The binder covered an exposed β-strand edge on its target, together with the neighbouring helix and loops. The target was a Pseudonocardiaceae protein of the Asp23 family, annotated with a cell envelope-related function.

Target sequence: MAPPARPTDHPPDRLSATADAVGAAVLGHPAVVRLDGGAFGTVATHLPGRRVVGVQLGGPGDTVTVSVVLALGAAIPEVGDQLRERVRAVAGPVPVDVHVNDVEPLPVESPPTEPVPVRAPPREPP

Starting minibinder, 64 residues: GPGYRPPRFLVVFDDDGRITLQALYWRSEAERREVFRRLEEIARQLRRAGKPYTVLPPLNYPPP

Computed backbone of the complex, before any changes:
Amino acid sequence: MAPPARPTDHPPDRLSATADAVGAAVLGHPAVVRLDGGAFGTVATHLPGRRVVGVQLGGPGDTVTVSVVLALGAAIPEVGDQLRERVRAVAGPVPVDVHVNDVEPLPVESPPTEPVPVRAPPREPP
Amino acid sequence: GPGYRPPRFLVVFDDDGRITLQALYWRSEAERREVFRRLEEIARQLRRAGKPYTVLPPLNYPPP
Repeated sequence: MAPPARPTDHPPDRLSATADAVGAAVLGHPAVVRLDGGAFGTVATHLPGRRVVGVQLGGPGDTVTVSVVLALGAAIPEVGDQLRERVRAVAGPVPVDVHVNDVEPLPVESPPTEPVPVRAPPREPP
Repeated sequence: GPGYRPPRFLVVFDDDGRITLQALYWRSEAERREVFRRLEEIARQLRRAGKPYTVLPPLNYPPP
């Protein structure tokens, strides 16, 4: 029987890949407005030349912490559980803490997949 | 500059499934009311979901 994957075998590029994947999984949740550095700005994974804000991987087997701002009106208890599940799907069977630092209205954005905007003809004359 | 907003509260869902709520900071009575209202709304959601939680003492408040 093959041995299980080992979280403790994280070379630096795997640390980067894991931190990015956790951040992406969290941001993919529809109730998440953004990742955030937490109440004291300390939740991050520090990488060469950059930080993944809102994701703290810790050492091998240690708690993964994610820190978020959630949408106003989100079902907070369910979202907390769902975020934990998303993190574990990416980072493996590790302890997960979810920190919620605020709630905000979801931003109104153009869809990111909208193609080149089709210019409508000028508005009709009056 | 404009847009600077330090965190006002914290909700933690820890790895054991425990949930804590804490008011962190406000600069006026109006902000205090908003922070506590949002935490109470979250607390009501947790009660409806049957999830126990602990409220921690507020960490910072405006000076008297």

All structures and effects on binding described here were computed, and none was measured.

At the start, the binder's first strand paired with the target's edge, Val11 and Phe13 making backbone hydrogen bonds to target Val100 and Val98. Binder Phe13 and the helix residues Ile42, Gln45 and Leu46 gathered around target Ile76 and Pro77. Each round mutated the best binder so far, the incumbent, and mutations were carried forward only when they improved on it.

Round 1 combined Phe9His, Val12Thr and Asp15Val, and was predicted to bind far worse. Before mutation, these residues had touched target Asn101 to Val103, His99 and Pro95 to Asp97, respectively. The variant could not be placed reliably, perhaps because the middle and both ends of the pairing changed at once.

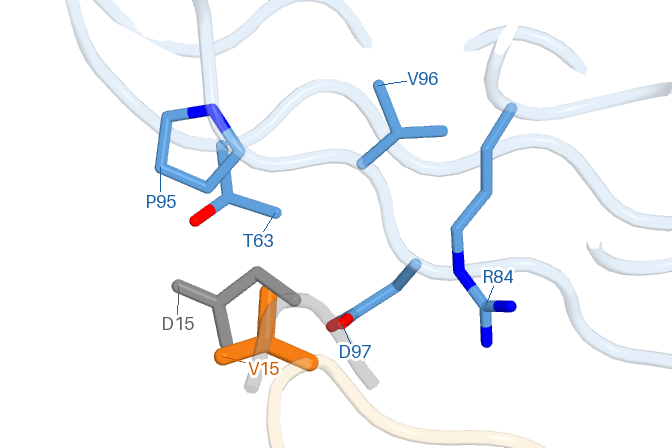
Asp15Val near target Pro95, Val96 and Asp97, with the old side chain gray, the new one orange and target residues blue. Only one of the repeated predictions is pictured each time, with dashes for its possible hydrogen bonds; only those that persist from model to model count as bonds in the text.

In round 2, Gln45Phe was predicted to destabilize the complex greatly. The glutamine had hydrogen-bonded to the backbone of target Ala74 and Ile76, which a phenyl ring cannot do, and the ring only grazed that patch. Binder Lys51 also lost its salt bridge to target Asp81. The site seemed to need a polar group despite its hydrophobic side chains.

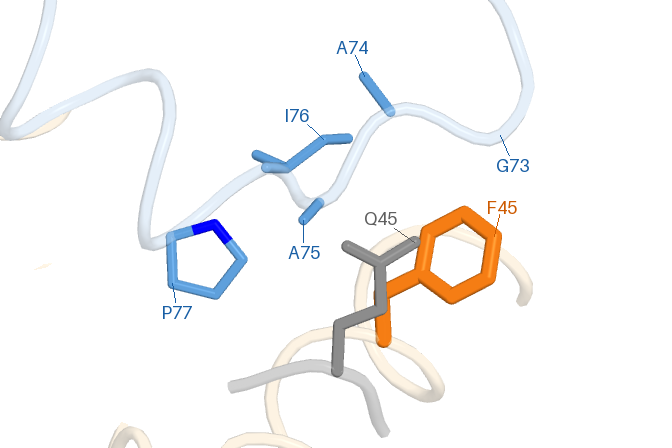
Gln45Phe beside target Ala74, Ile76 and Pro77.

With Val12Trp and Leu24Phe in round 3, predicted affinity decreased. Trp12 still lay against target His99, and Phe24 gained packing with target Ala39 and Phe40. However, binder Leu10 shifted from target His99 to Asn101, which binder Phe9 no longer touched, suggesting that the added bulk disturbed the strand's fit.

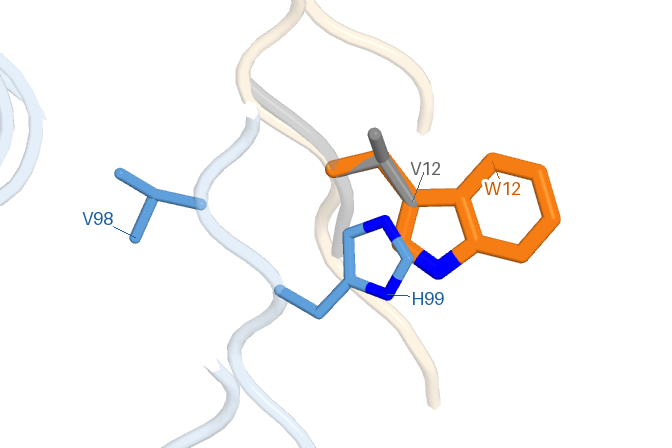
Val12Trp beside target Val98 and His99.

Round 4 introduced Thr20Ser, Ala23Pro and Pro52Arg, which were predicted to stabilize the complex and were kept. Positions 20 and 23 sat in the binder's second strand and 52 in a loop. None touched the target consistently before or after, so contacts did not explain the gain.

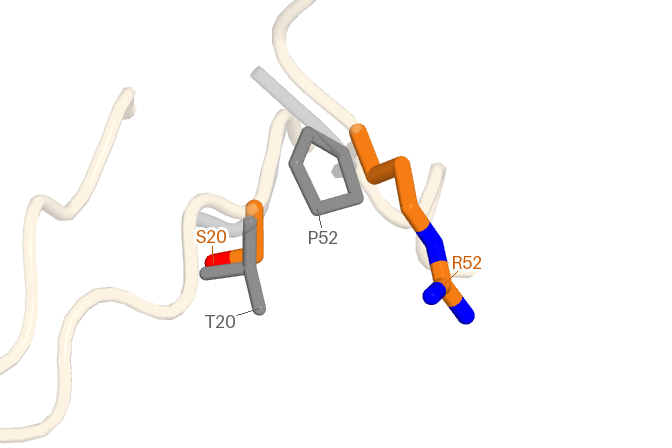
Thr20Ser and Pro52Arg, with no target residue near enough to draw.

Pro7Asn, in round 5, was inferior by the score. In the loop before the first strand, the proline had rested on target Gly38, Ala39 and Asn101. Asparagine kept the last two contacts and hydrogen-bonded to target Asp36 and the Gly38 backbone, but these bonds may not have repaid the loss of proline's rigidity.

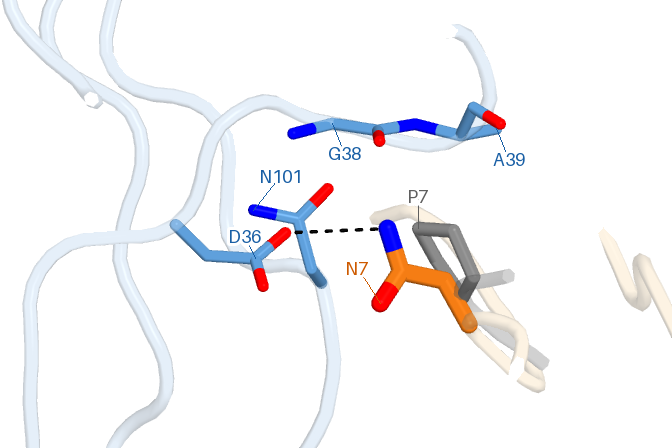
Pro7Asn among target Asp36, Gly38, Ala39 and Asn101.

Round 6 made Phe9Arg, Phe13Gly and Asp15Val, and predicted affinity decreased sharply. No dependable binding geometry emerged. The strand lost both aromatic rings, including the one against target Ile76, Pro77, Val98 and Val100, and glycine tends to weaken strands, but the damage could not be assigned to one mutation.

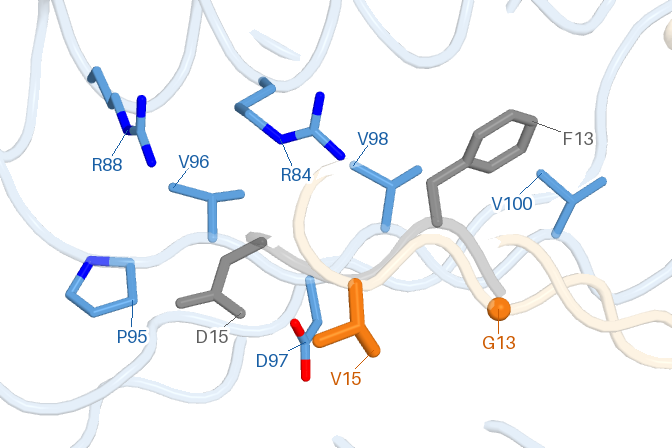
Phe13Gly and Asp15Val overlaid on the earlier pose, near target Arg84, Val96, Val98 and Val100.

Pro6Trp and Asp14Val left predicted affinity about the same in round 7. Binder position 6 still only brushed target Ala39. Position 14 kept its hydrogen bond to target Arg84, presumably because that bond used the binder's backbone.

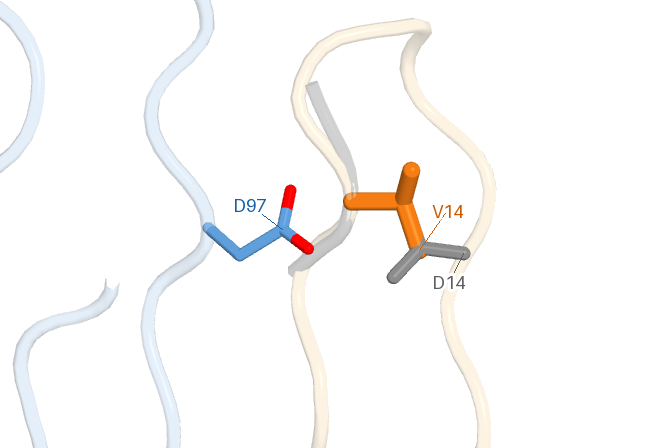
Asp14Val beside target Asp97.

Round 8 tested Asp15Val alone, and it was predicted to bind worse. In the loop after the strand, valine touched target Thr63, Pro95 and Val96, but the backbone hydrogen bond to Val96 disappeared. Extra nonpolar contact apparently did not make up for the aspartate. The penalty was smaller than in rounds 1 and 6, implying that the other mutations there also contributed.

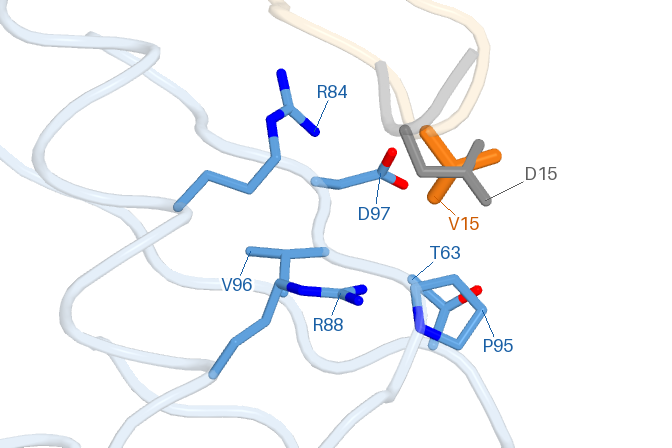
Asp15Val near target Thr63, Pro95, Val96 and Asp97.

In round 9, Gly3Ser and Asp14Lys increased predicted affinity and gave a new incumbent. Lys14 retained the backbone bond to target Arg84 and added a salt bridge to target Asp97, while binder Arg5 gained one to target Asp102. Ser3 made no lasting contact. Charge pairing was the likelier cause, though neither mutation was tested alone.

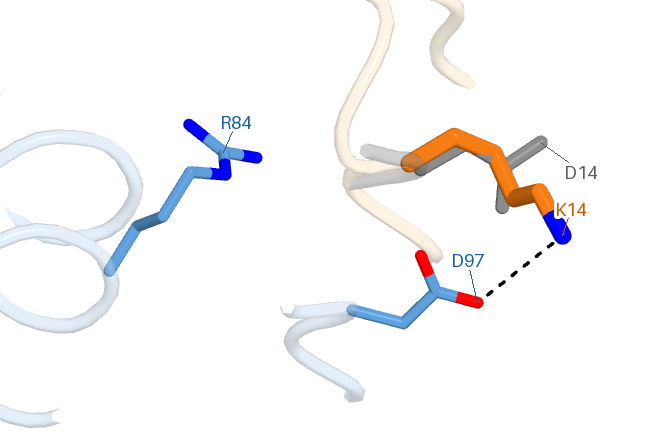
Asp14Lys with target Arg84 and Asp97.

Round 10 paired Pro7Tyr with Val12Gln and was predicted to destabilize the complex. Gln12 added a hydrogen bond to target His99, but Tyr7 held none of the proline's contacts, and binder Gln45 lost its bond to target Ala74. Those losses plausibly outweighed the new bond.

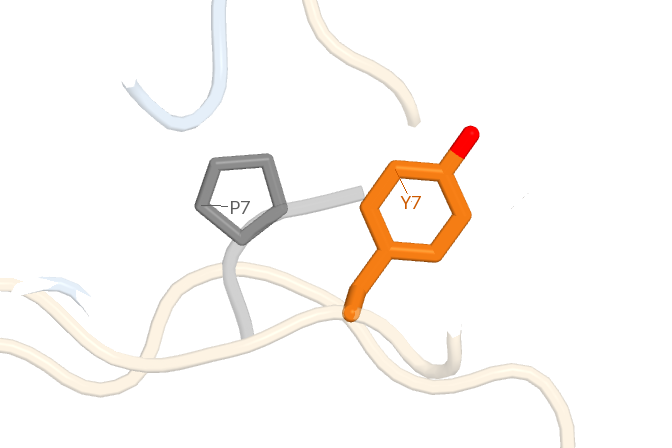
Pro7Tyr, with the old binder overlaid on the new pose and no target residue near enough to draw.

Arg38His, on the binder's helix, was predicted to bind better in round 11 and was adopted. Histidine stayed against target Val103 and gave up target Leu72, while binder Arg8 and Phe9 gained packing with target Asp102 and Val100, respectively. The shorter side chain may have let the strand settle more closely.

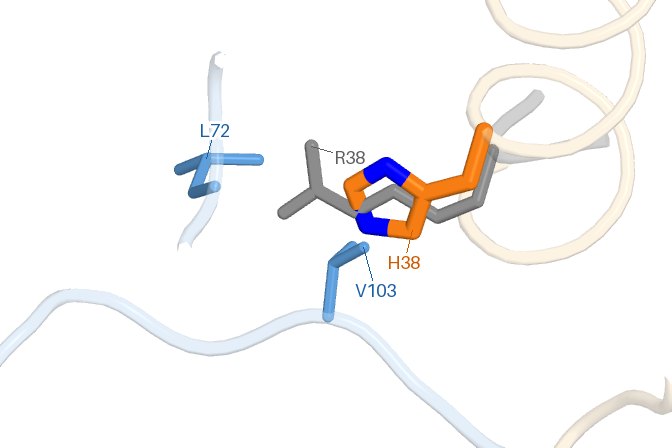
Arg38His beside target Leu72 and Val103.

Round 12, with Val12Tyr, Asp15Trp and Gln45Ile, was inferior by the score. Tyr12 remained on target His99. Trp15 forfeited the salt bridges that Asp15 by then made with target Arg84 and Arg88, and Ile45 touched target Pro77 without glutamine's hydrogen bonds. The loss of these polar contacts was a likely cost.

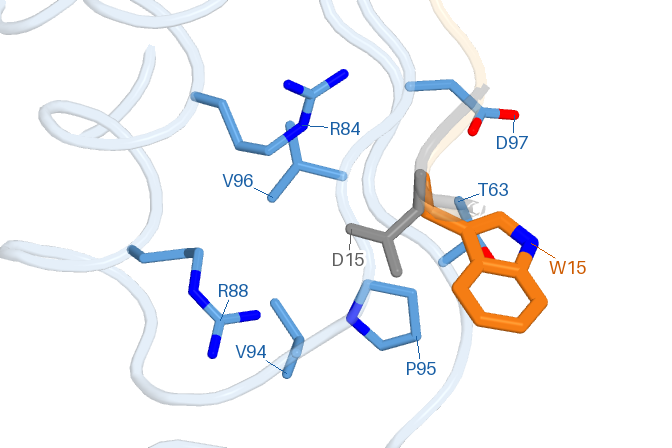
Asp15Trp near target Arg84, Arg88, Pro95 and Val96.

In round 13, Arg5Tyr, Lys14Asp and Arg37Met were predicted to destabilize the complex severely. The variant had no reliable placement. Binder Arg5 had paired with target Asp102 and Glu104, and Lys14 with target Asp97, whereas Arg37 had no regular partner. Removing three positive charges and adding a negative one probably suited this acidic edge poorly.

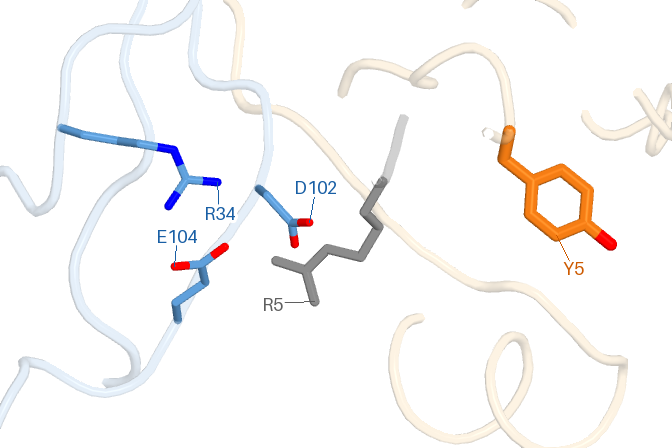
Arg5Tyr overlaid on the earlier pose, near target Arg34, Asp102 and Glu104.

Phe13Ile, in round 14, was about level with the incumbent by the score and was not kept. Isoleucine preserved the backbone bond to target Val98 but lost the ring's packing against target Ile76, Pro77, Val98 and Val100. Binder Arg5 also lost its salt bridges, along with its unfavorable closeness to target Arg34. The ring apparently mattered less than its contacts suggested.

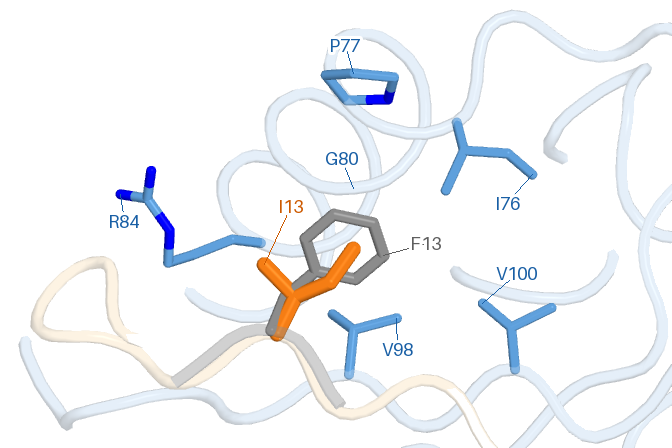
Phe13Ile among target Ile76, Pro77, Val98 and Val100.

Round 15 brought Pro7Leu, Leu10Arg and Arg37Lys, and predicted affinity decreased. Leu7 lost contact with target Ala39, Arg10 stayed on target His99, and Lys37 found no steady partner. All three variants that replaced binder Pro7 had fared worse, although only round 5 isolated that position.

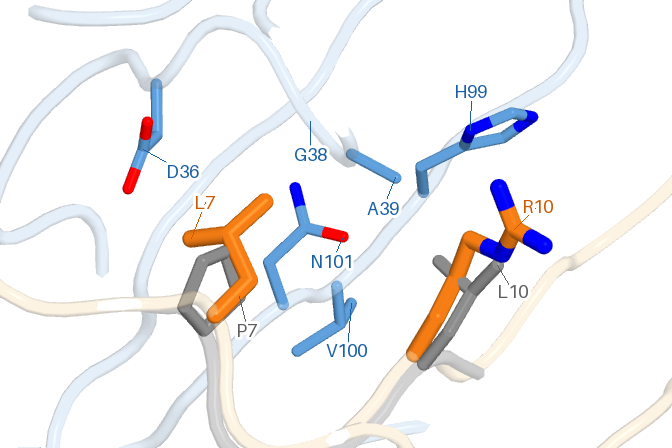
Pro7Leu and Leu10Arg near target Gly38, Ala39, His99 and Asn101.

With Leu24Ile in round 16, predicted binding was essentially unchanged. Both isomers only skimmed target Ala39 from a binder loop, so there was probably little to gain or lose.

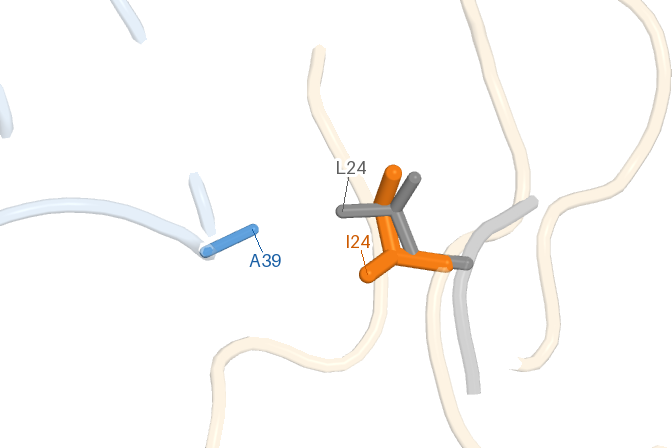
Leu24Ile beside target Ala39.

Round 17 restored two starting residues through Ser20Thr and His38Arg, and was predicted to bind worse. Thr20 stayed away from the interface and Arg38 still touched target Val103, but the packing that binder Arg8 and Phe9 had gained in round 11 vanished. This supported an indirect role for the histidine in seating the strand.

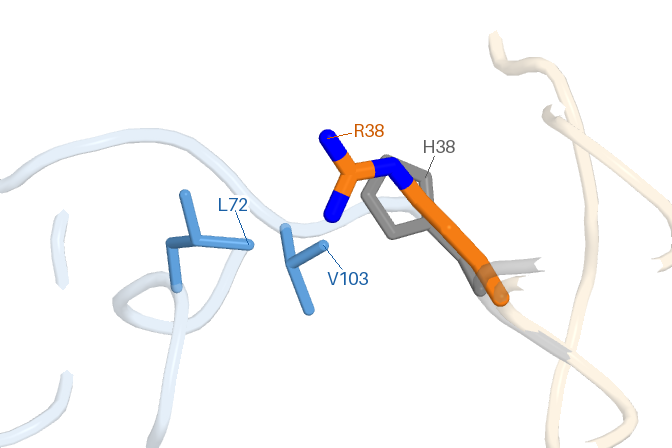
His38Arg beside target Leu72 and Val103.

In round 18, Phe9Glu was predicted to destabilize the complex. Phenylalanine had lain along target Val100 to Val103, with a backbone bond to Asn101. Glutamate contacted only target Asp102, bringing like charges together, so lost packing and repulsion probably both contributed.

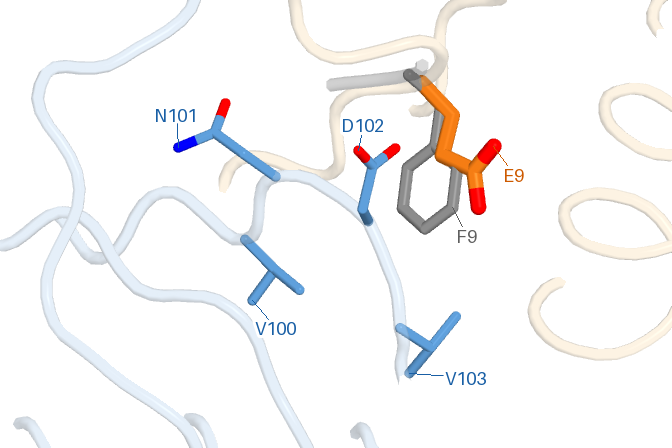
Phe9Glu near target Val100, Asn101, Asp102 and Val103.

The best design was the incumbent from round 11, carrying Gly3Ser, Asp14Lys, Thr20Ser, Ala23Pro, Arg38His and Pro52Arg. It was predicted to bind far better than the starting design, and its interface was modelled with confidence.

Final sequence: GPSYRPPRFLVVFKDDGRISLQPLYWRSEAERREVFRHLEEIARQLRRAGKRYTVLPPLNYPPP

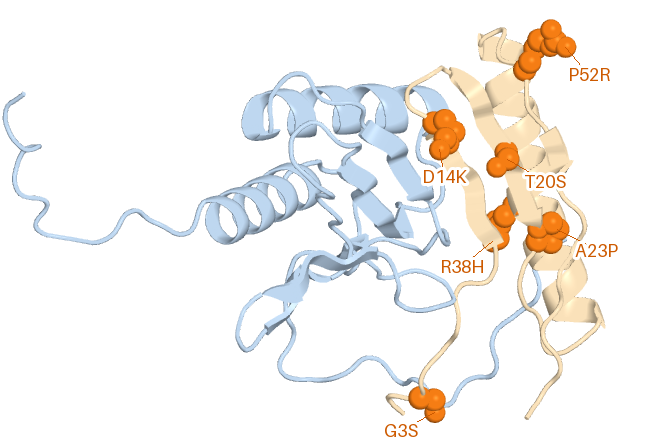
The final complex, with the target pale blue, the binder pale orange and side chains that differ from the start as orange spheres.

The predictions favored a binder strand paired through the backbone of positions 9, 11 and 13 with target Asn101, Val100 and Val98. On the binder, they preferred proline at 7 and phenylalanine at 9, while 13 accepted either phenylalanine or isoleucine. No variant replacing Val12 improved, though each carried other mutations. The favored charges complemented the target's: binder Arg5, Arg8 and Lys14 faced the acidic edge, and binder Asp15 faced target Arg84 and Arg88. On the binder's helix, the predictions favored histidine over arginine at 38, and glutamine at 45 to bond with the target's backbone. They argued against acid at 9, hydrophobic replacements at 15 or 45, and stripping several positive charges at once.